# Side-chain chemistry of a minibinder against the DjlA domain-containing protein

A surface that mixes small hydrophobic patches with charges of both signs poses an awkward problem: a binder must cover the nonpolar groups without stranding the charged ones away from water. The site studied here, on a co-chaperone DjlA N-terminal domain-containing protein, was of this kind.

Target sequence: MFNAITALFKQLIEGEDLAGSKNDNPNLAIACLLCEVAGADHQIDQAEKKAKHHLLERLLELTESEADQLLTQAEEQVKDAASLYEFTSQLRELSRPTRFELIKAMWEVAHADGEIDPIEEAVIRKTAELLYVDHSEFIRAKLSVIGE

Starting minibinder, 75 residues: SREERRELRRRYRRLFREMERAQDLAYEVLSRVEETGGGSEEVRRILRELIRELGDLQYMAYRRYRRAIREIDEQ

Folding the sequences together gives this model.
């Protein structure tokens, strides 16, 4: 199964879409965005926790332990983050297709339990705006996840 | 308290649904204006500004919600 999310994260790991050593940790920024959307409604949801973990393992080719470490770090960053701008600013060099796949991954996290909360949708919408993913792509990403 | 948390979440979920509806409507209007080639460039600019402002307001509401929940959880 081709997974566009996997392609996105492989590109980020290899640094092809990154500005080199001046970038912070784009993998951590992506993990933070997934954590932000998963925790946005502040309702405990094991399906969303599981989806974050599985996405990071699969997409970043991480072991379970490495994914746990990254998620722990991301969850701490999200607690202290002033805004989503801290995360999206580290992702400015992403190609347009890569940004679309990130938005799709956020929808996948939000839809992990079969429903999308309007608070989670608000997080995804703002992220798409900050990454200049236009509204039609934002909607197409959503429909590709809930239609499947 | 657990009751405070549930009530706050319910109020904010309602607010976010209404803000989403407003944004969807604004995008629908802009799309129709662009399809007809009608409306001045000024009208299109105003609609785009409205959409941006609605998004900013939605995000401000999200930040307040996030902070309020954290405060309840830290009690």
């Amino acid at each position: 199964m081709f997974n566009a999310i996997t392609a996105l994260f492989k590109q980020l790991i290899e640094g092809e879409d990154l500005a080199g050593s001046k970038n912070d940790n784009p993998n951590l920024a992506i993990a933070c965005l997934l954590c932000e959307v998963a925790g946005a409604d502040h309702q405990i949801d094991q399906a969303e926790k599981k989806a974050k973990h599985h996405l990071l393992e699969r997409l970043l080719e991480l072991t379970e332990s490495e994914a746990d470490q990254l998620l722990t770090q991301a969850e701490e960053q999200v607690k202290d983050a002033a805004s989503l701008y801290e995360f999206t600013s580290q992702l400015r060099e992403l190609s347009r297709p890569t940004r679309f796949e990130l938005i799709k991954a956020m929808w996948e996290v939000a839809h992990a339990d079969g429903e999308i909360d309007p608070i989670e949708e608000a997080v995804i919408r703002k992220t798409a705006e900050l990454l200049y993913v236009d509204h039609s792509e934002f909607i197409r990403a959503k429909l590709s996840v809930i239609g499947e | 308290s657990r009751e405070e948390r549930r009530e706050l979440r319910r109020r904010y979920r309602r607010l976010f649904r209404e803000m989403e509806r407003a944004q969807d409507l604004a995008y629908e209007v802009l799309s129709r204006v662009e399809e007809t080639g009608g409306g001045s460039e000024e009208v299109r600019r105003i609609l785009r500004e409205l959409i941006r402002e609605l998004g900013d307001l939605q995000y401000m509401a999200y930040r307040r919600y996030r902070r309020a929940i954290r405060e309840i959880d830290e009690q």

On the target, the nonpolar Pro118, Ile119, Ala122 and Val123 lay among the charged Asp117, Glu121, Arg125, Lys126 and Glu129. The binder met this stretch and the nearby loops with two helices. All structures were predicted, and every binding outcome was computed from them rather than measured. Each design was made from, and compared with, the best so far, called the template.

## 1. Y27H

Y27H was predicted to strengthen binding and became the template. On binder helix 1, Tyr27 had rested against target His135, and histidine preserved that contact. A smaller polar side chain may have fitted there more easily, although the contacts showed no clear reason for the gain.

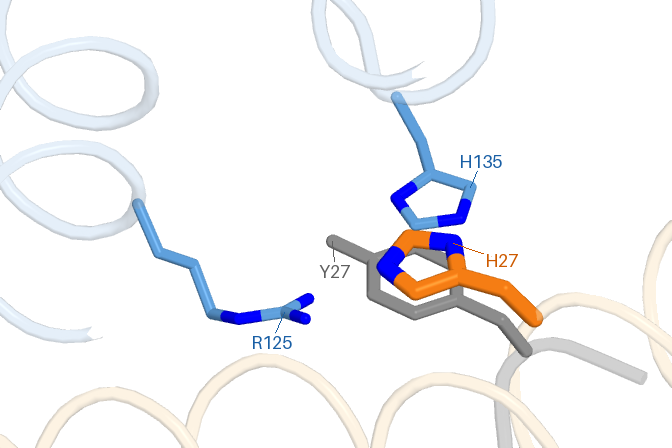
Y27H beside target Arg125 and His135, with the old side chain in gray, the new one in orange and target residues in blue. Dashes in these pictures mark polar contacts in a single prediction; the text goes by what most predictions agree on, which may be fewer bonds.

## 2. Y62Q

Predicted affinity decreased sharply with Y62Q, which was discarded. Tyr62, on binder helix 2, had hydrogen-bonded to target Glu36 and lain against it and Ala40, Ile119 and Val123. Glutamine reached only Val123. A flexible, polar amide was probably a poor replacement for a broad ring over this largely nonpolar patch.

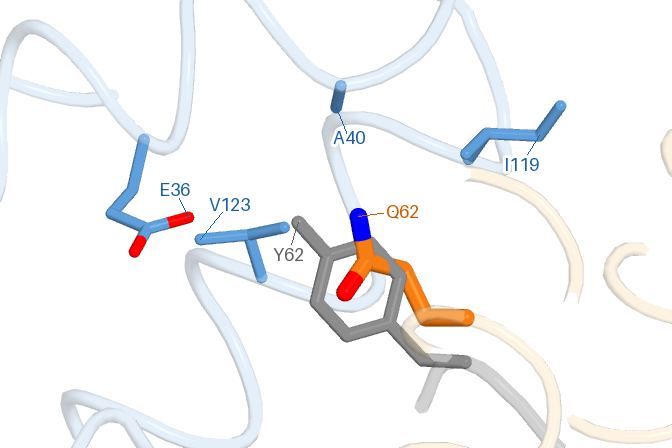
Y62Q with target Glu36, Ala40, Ile119 and Val123.

## 3. H27N

H27N was predicted to be tolerated, and the template kept His27. Asparagine touched target His135 as histidine had. Since it matched histidine, which had outperformed tyrosine, this binder position seemed to suit a compact polar group, with no need for a ring.

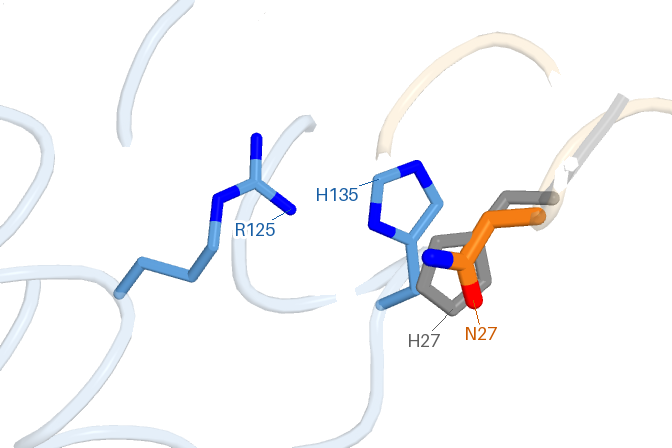
H27N near target Arg125 and His135.

## 4. Y59K

Y59K was predicted to be severely damaging and was dropped. From binder helix 2, Tyr59 had hydrogen-bonded to the backbone of target Leu84 while lying against Leu84 and Lys126. The lysine variant could not be placed reliably on the target, so its contacts were unknown. Losing the ring and its hydroxyl, and bringing a positive charge toward target Lys126, were both plausible causes.

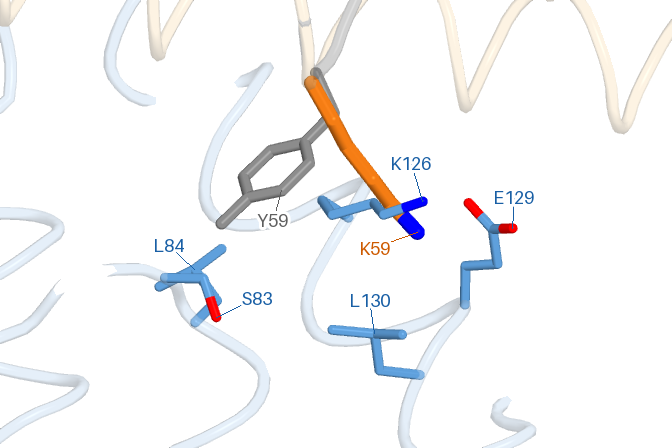
The Y59K variant overlaid on the earlier design's pose, with target Ser83, Leu84, Lys126, Glu129 and Leu130.

## 5. Y12K

Y12K left predicted affinity essentially unchanged and was not adopted. At this position on binder helix 1, tyrosine and lysine alike only grazed target Ile119. Exchanging a ring for a charge presumably mattered little so near the margin of the interface.

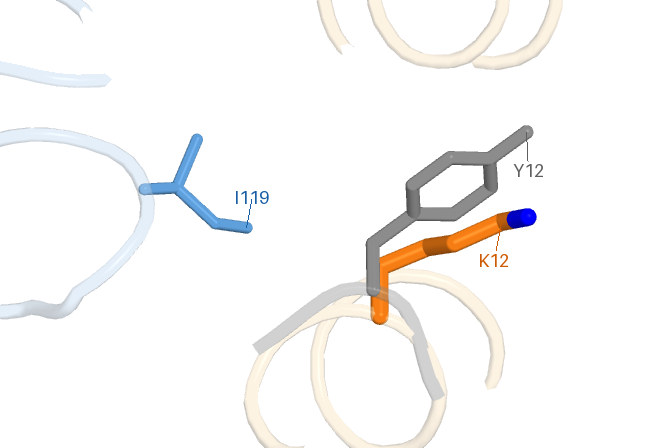
Y12K near target Ile119, with the old binder overlaid on the new pose.

## 6. Q58I

Predicted affinity increased with Q58I, making Y27H+Q58I the template. Both side chains reached from binder helix 2 to target Ala122, but isoleucine offered the alanine methyl group a wholly nonpolar partner, probably a better match than an amide. On helix 1, binder Glu20 also gained a hydrogen bond to the backbone of target Ala122, and binder Gln23 gained one to target Arg125, so part of the benefit may have been indirect.

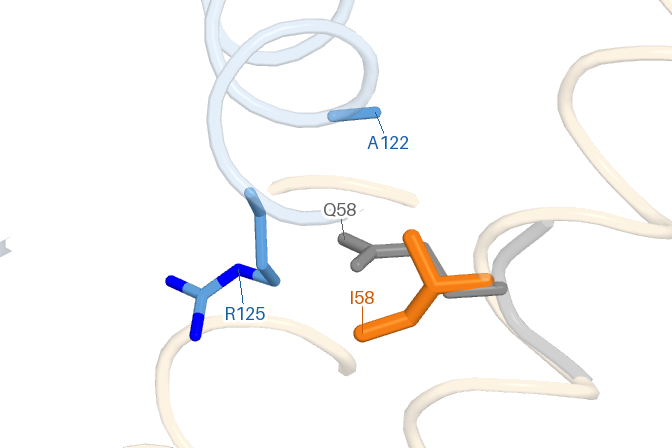
Q58I with target Ala122 and Arg125.

## 7. E20S

E20S was expected neither to help nor to hurt, and the template stood. Glu20, on binder helix 1, had contacted target Pro118, Glu121 and Arg125 and hydrogen-bonded to the Ala122 backbone. Serine merely brushed Glu121 and Arg125. Relief of the repulsion between the two glutamates may have offset the lost contacts.

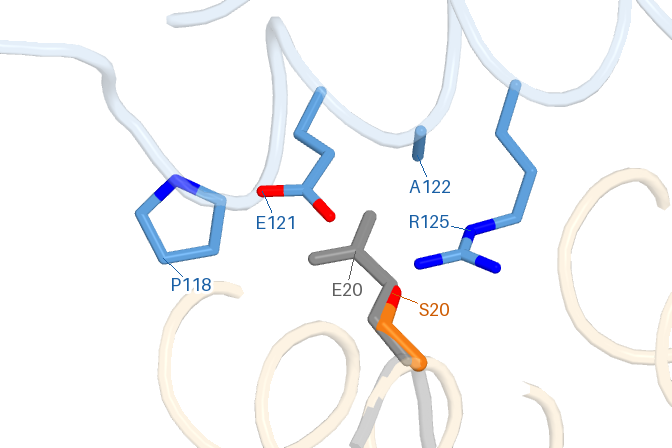
E20S facing target Pro118, Glu121, Ala122 and Arg125.

## 8. E20Y

E20Y was predicted to be tolerated but was not carried forward. Tyrosine spread across target Pro118, Glu121, Ala122 and Arg125, with hydrogen bonds to the backbones of Pro118 and Ala122. Meanwhile, binder Arg9 lost its hydrogen bond to the backbone of target Asp41. Richer local contacts thus did not amount to a better predicted interface.

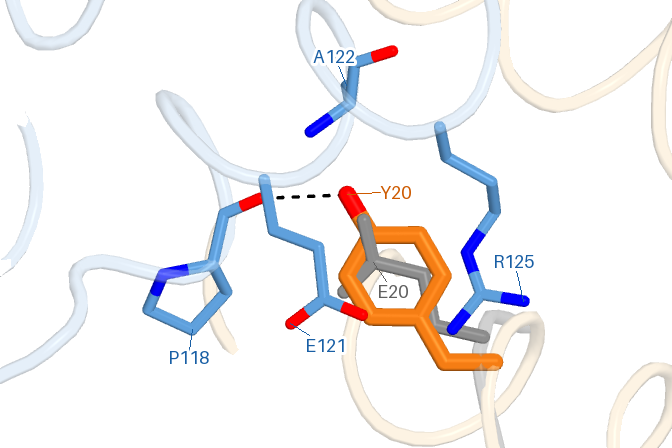
E20Y with target Pro118, Glu121, Ala122 and Arg125.

## 9. Y62F

With Y62F, predicted affinity held steady, and the template retained tyrosine. Phenylalanine gave up the hydrogen bond to target Glu36 but still covered Ala40, Ile119 and Val123. Set beside the large loss with glutamine, this suggested that the ring did most of the work at binder position 62 and that the hydroxyl was dispensable.

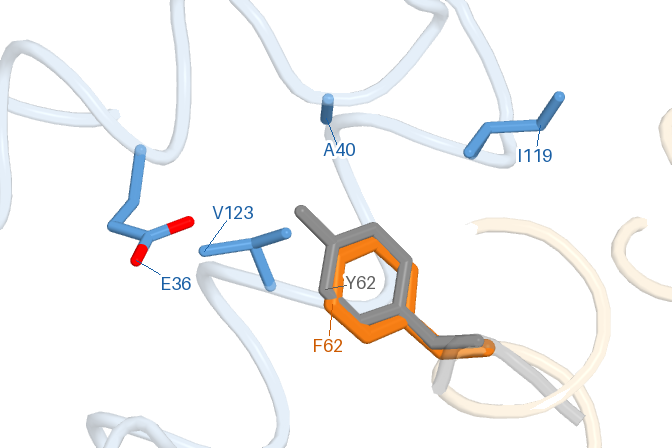
Y62F among target Glu36, Ala40, Ile119 and Val123.

## 10. Y65F

Y65F was predicted to be neutral and was not kept. Tyr65, on binder helix 2, had leaned on target Ile119. Phenylalanine did the same and also touched target Asp41. The hydroxyl had no steady hydrogen bond to the target in the template, which may explain why it was not missed.

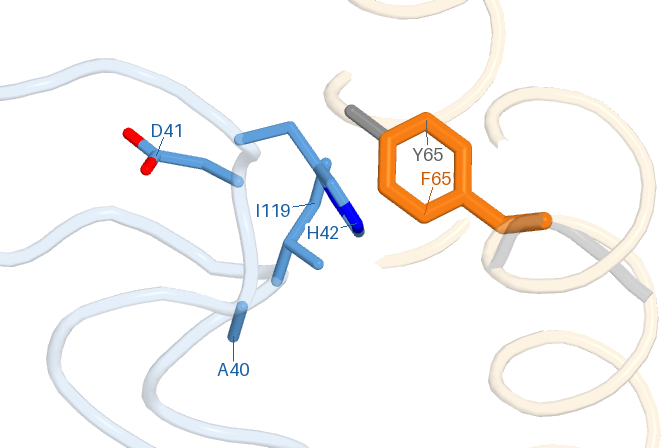
Y65F beside target Ala40, Asp41, His42 and Ile119.

## 11. R13Y

R13Y made no appreciable difference to predicted binding, so arginine stayed. Arg13, on binder helix 1, had formed a salt bridge with target Asp117 and run alongside Pro118 and Ile119. Tyrosine remained against Asp117 and Pro118 but lost the charge pairing and the Ile119 contact. The salt bridge therefore appeared inessential.

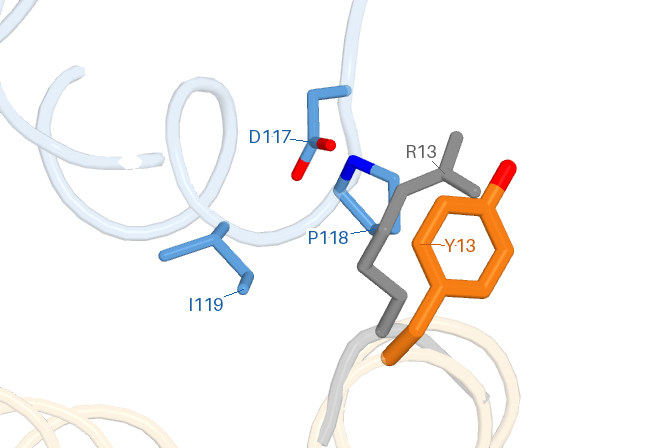
R13Y with target Asp117, Pro118 and Ile119.

## 12. R17I

The R17I mutation was predicted to be tolerated, without displacing the template. Arginine and isoleucine each reached from binder helix 1 to target Pro118. The proline ring could apparently be met about as well by a branched hydrocarbon as by the long arginine side chain.

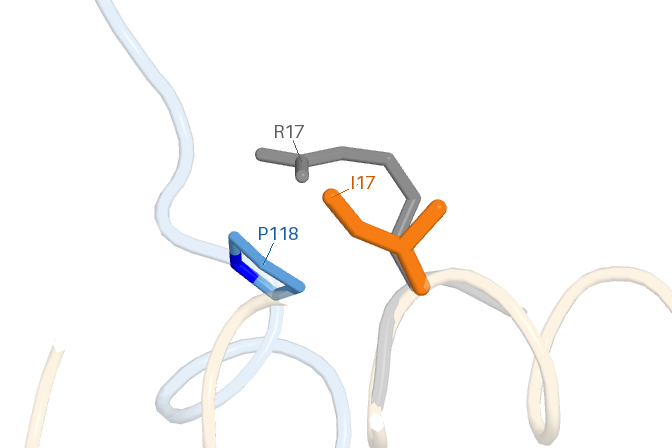
R17I next to target Pro118.

## 13. R13Q

Predicted affinity was about the same with R13Q, which was set aside. Glutamine replaced the salt bridge to target Asp117 with a hydrogen bond and maintained contact with Asp117, Pro118 and Ile119. Together with R13Y, this indicated that binder position 13 did not need a positive charge.

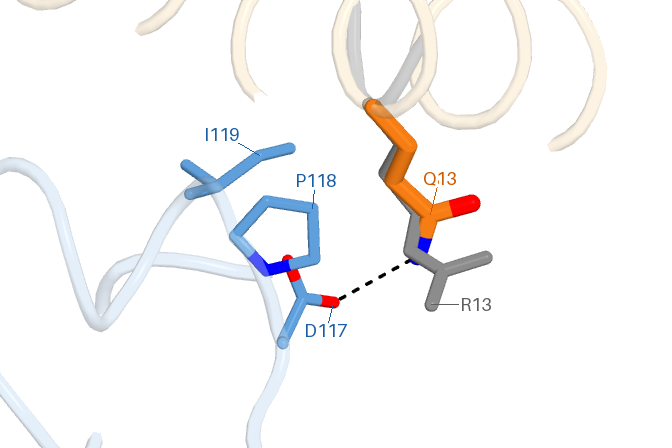
R13Q alongside target Asp117, Pro118 and Ile119.

## 14. G55Q

G55Q was expected to leave binding much as it was, and glycine remained. Gly55, on binder helix 2, had scarcely reached target Glu129, whereas glutamine lay against it. However, binder Gln23 lost its hydrogen bond to the same glutamate, so one interaction may simply have been traded for another.

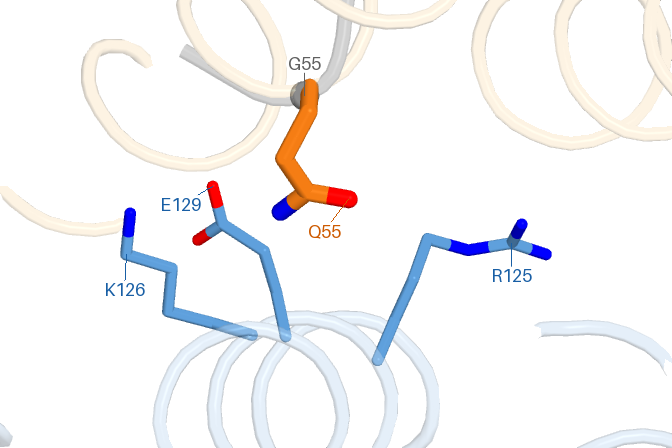
G55Q near target Arg125, Lys126 and Glu129.

## 15. Q23R

Q23R was predicted to weaken binding greatly and was rejected. Gln23, on binder helix 1, had hydrogen-bonded to both target Arg125 and Glu129, as an amide can by acting as acceptor and donor. Arginine lost both bonds and set its positive charge against Arg125. Nearby, binder Glu20 and Asp24 lost their hydrogen bonds to target Ala122 and His135, respectively. Repulsion and a disrupted polar network probably outweighed a new salt bridge between binder Glu20 and target Arg125.

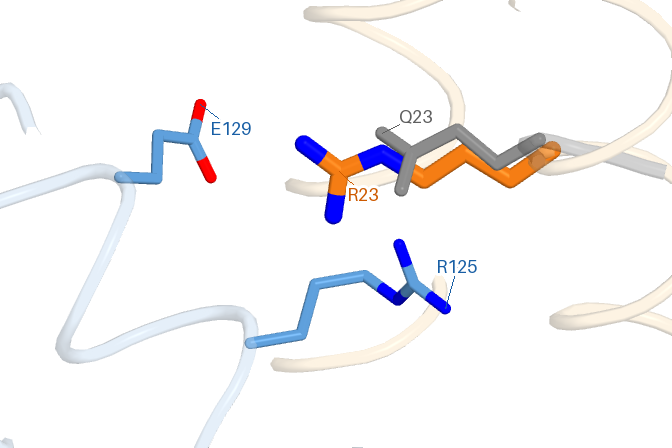
Q23R with target Arg125 and Glu129.

## 16. E20R

E20R was expected to hurt binding, and the template kept glutamate. Arginine formed a salt bridge with target Glu121, but it lost the Pro118 contact and the Ala122 backbone bond, and it approached target Lys142. Serine had shed those same contacts without penalty, so the likelier cause was the added positive charge near target Lys142 and Arg125.

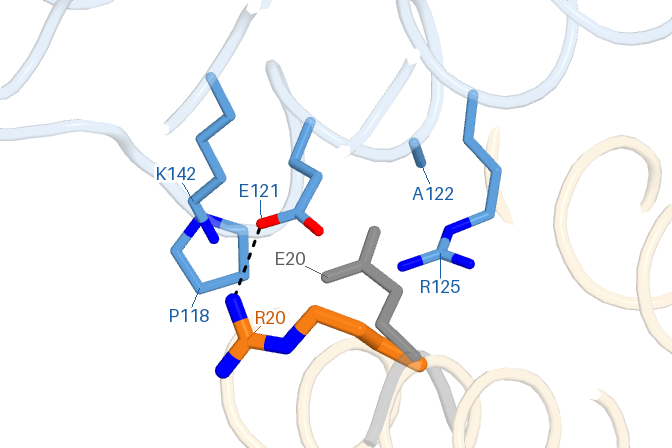
E20R among target Pro118, Glu121, Ala122, Arg125 and Lys142.

## 17. E20F

E20F was predicted to be neutral and was not adopted. Phenylalanine covered target Pro118, Glu121, Ala122 and Arg125 without the backbone hydrogen bond seen with glutamate. Binder position 20 had thus accepted acidic, small and aromatic residues, which supported charge rather than bulk as the difficulty with arginine.

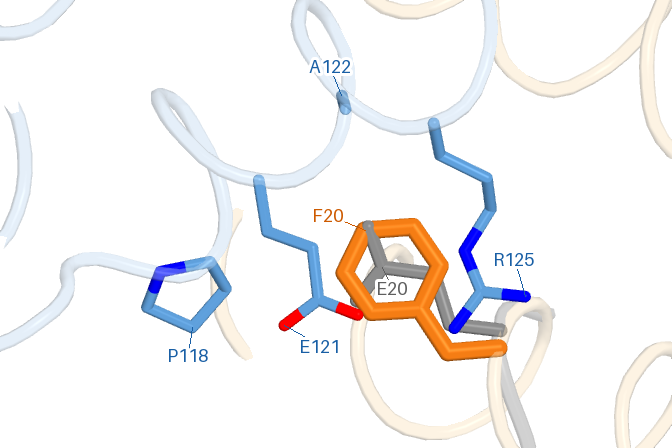
E20F with target Pro118, Glu121, Ala122 and Arg125, the old binder overlaid on the new pose.

## 18. R63I

R63I had little effect on predicted affinity, and the template was unchanged. Arg63, on binder helix 2, had only skimmed target Ala82, and isoleucine made no consistent contact with the target. There was probably little to lose at this position.

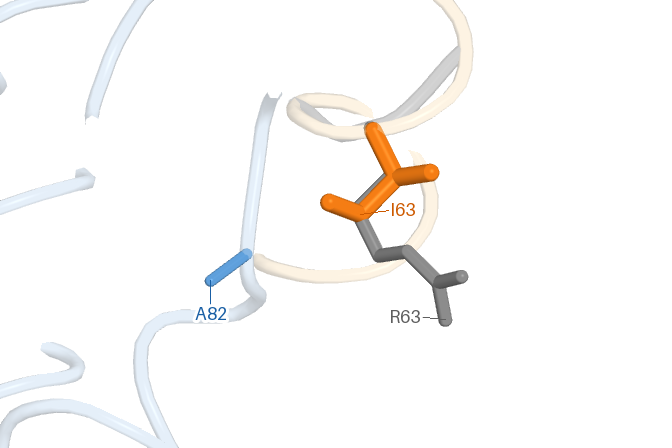
R63I near target Ala82.

## What the target favored

The best design overall was Y27H+Q58I. It was predicted to bind more strongly than the starting minibinder, and its interface was modelled with confidence.

Final sequence: SREERRELRRRYRRLFREMERAQDLAHEVLSRVEETGGGSEEVRRILRELIRELGDLIYMAYRRYRRAIREIDEQ

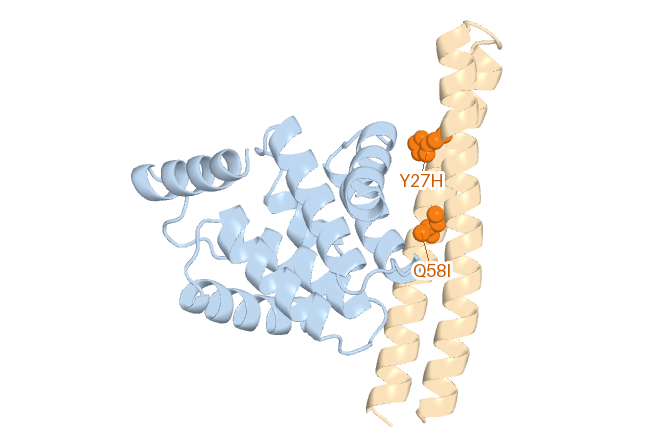
The final complex, with the target in pale blue, the binder in pale orange and the side chains changed by Y27H+Q58I as orange spheres.

The predictions pointed to binder positions 23, 59 and 62 as carrying the interface, among those tested. They favored an aromatic ring at 62 over target Ala40, Ile119 and Val123, tyrosine at 59 against target Leu84 and Lys126, and a neutral amide at 23 between target Arg125 and Glu129. The last two preferences each rested on a single, positively charged replacement. The predictions also favored nonpolar isoleucine at 58 against target Ala122, and a compact polar residue, histidine or asparagine, at 27 beside target His135.

Binder positions 12, 13, 17, 55, 63 and 65 accepted the substitutions tried without predicted gain, as did position 20 for all but arginine. The predictions disfavored replacing the ring at 62 with an amide, and placing positive charge at 20, 23 or 59, near the target's Lys142, Arg125 and Lys126.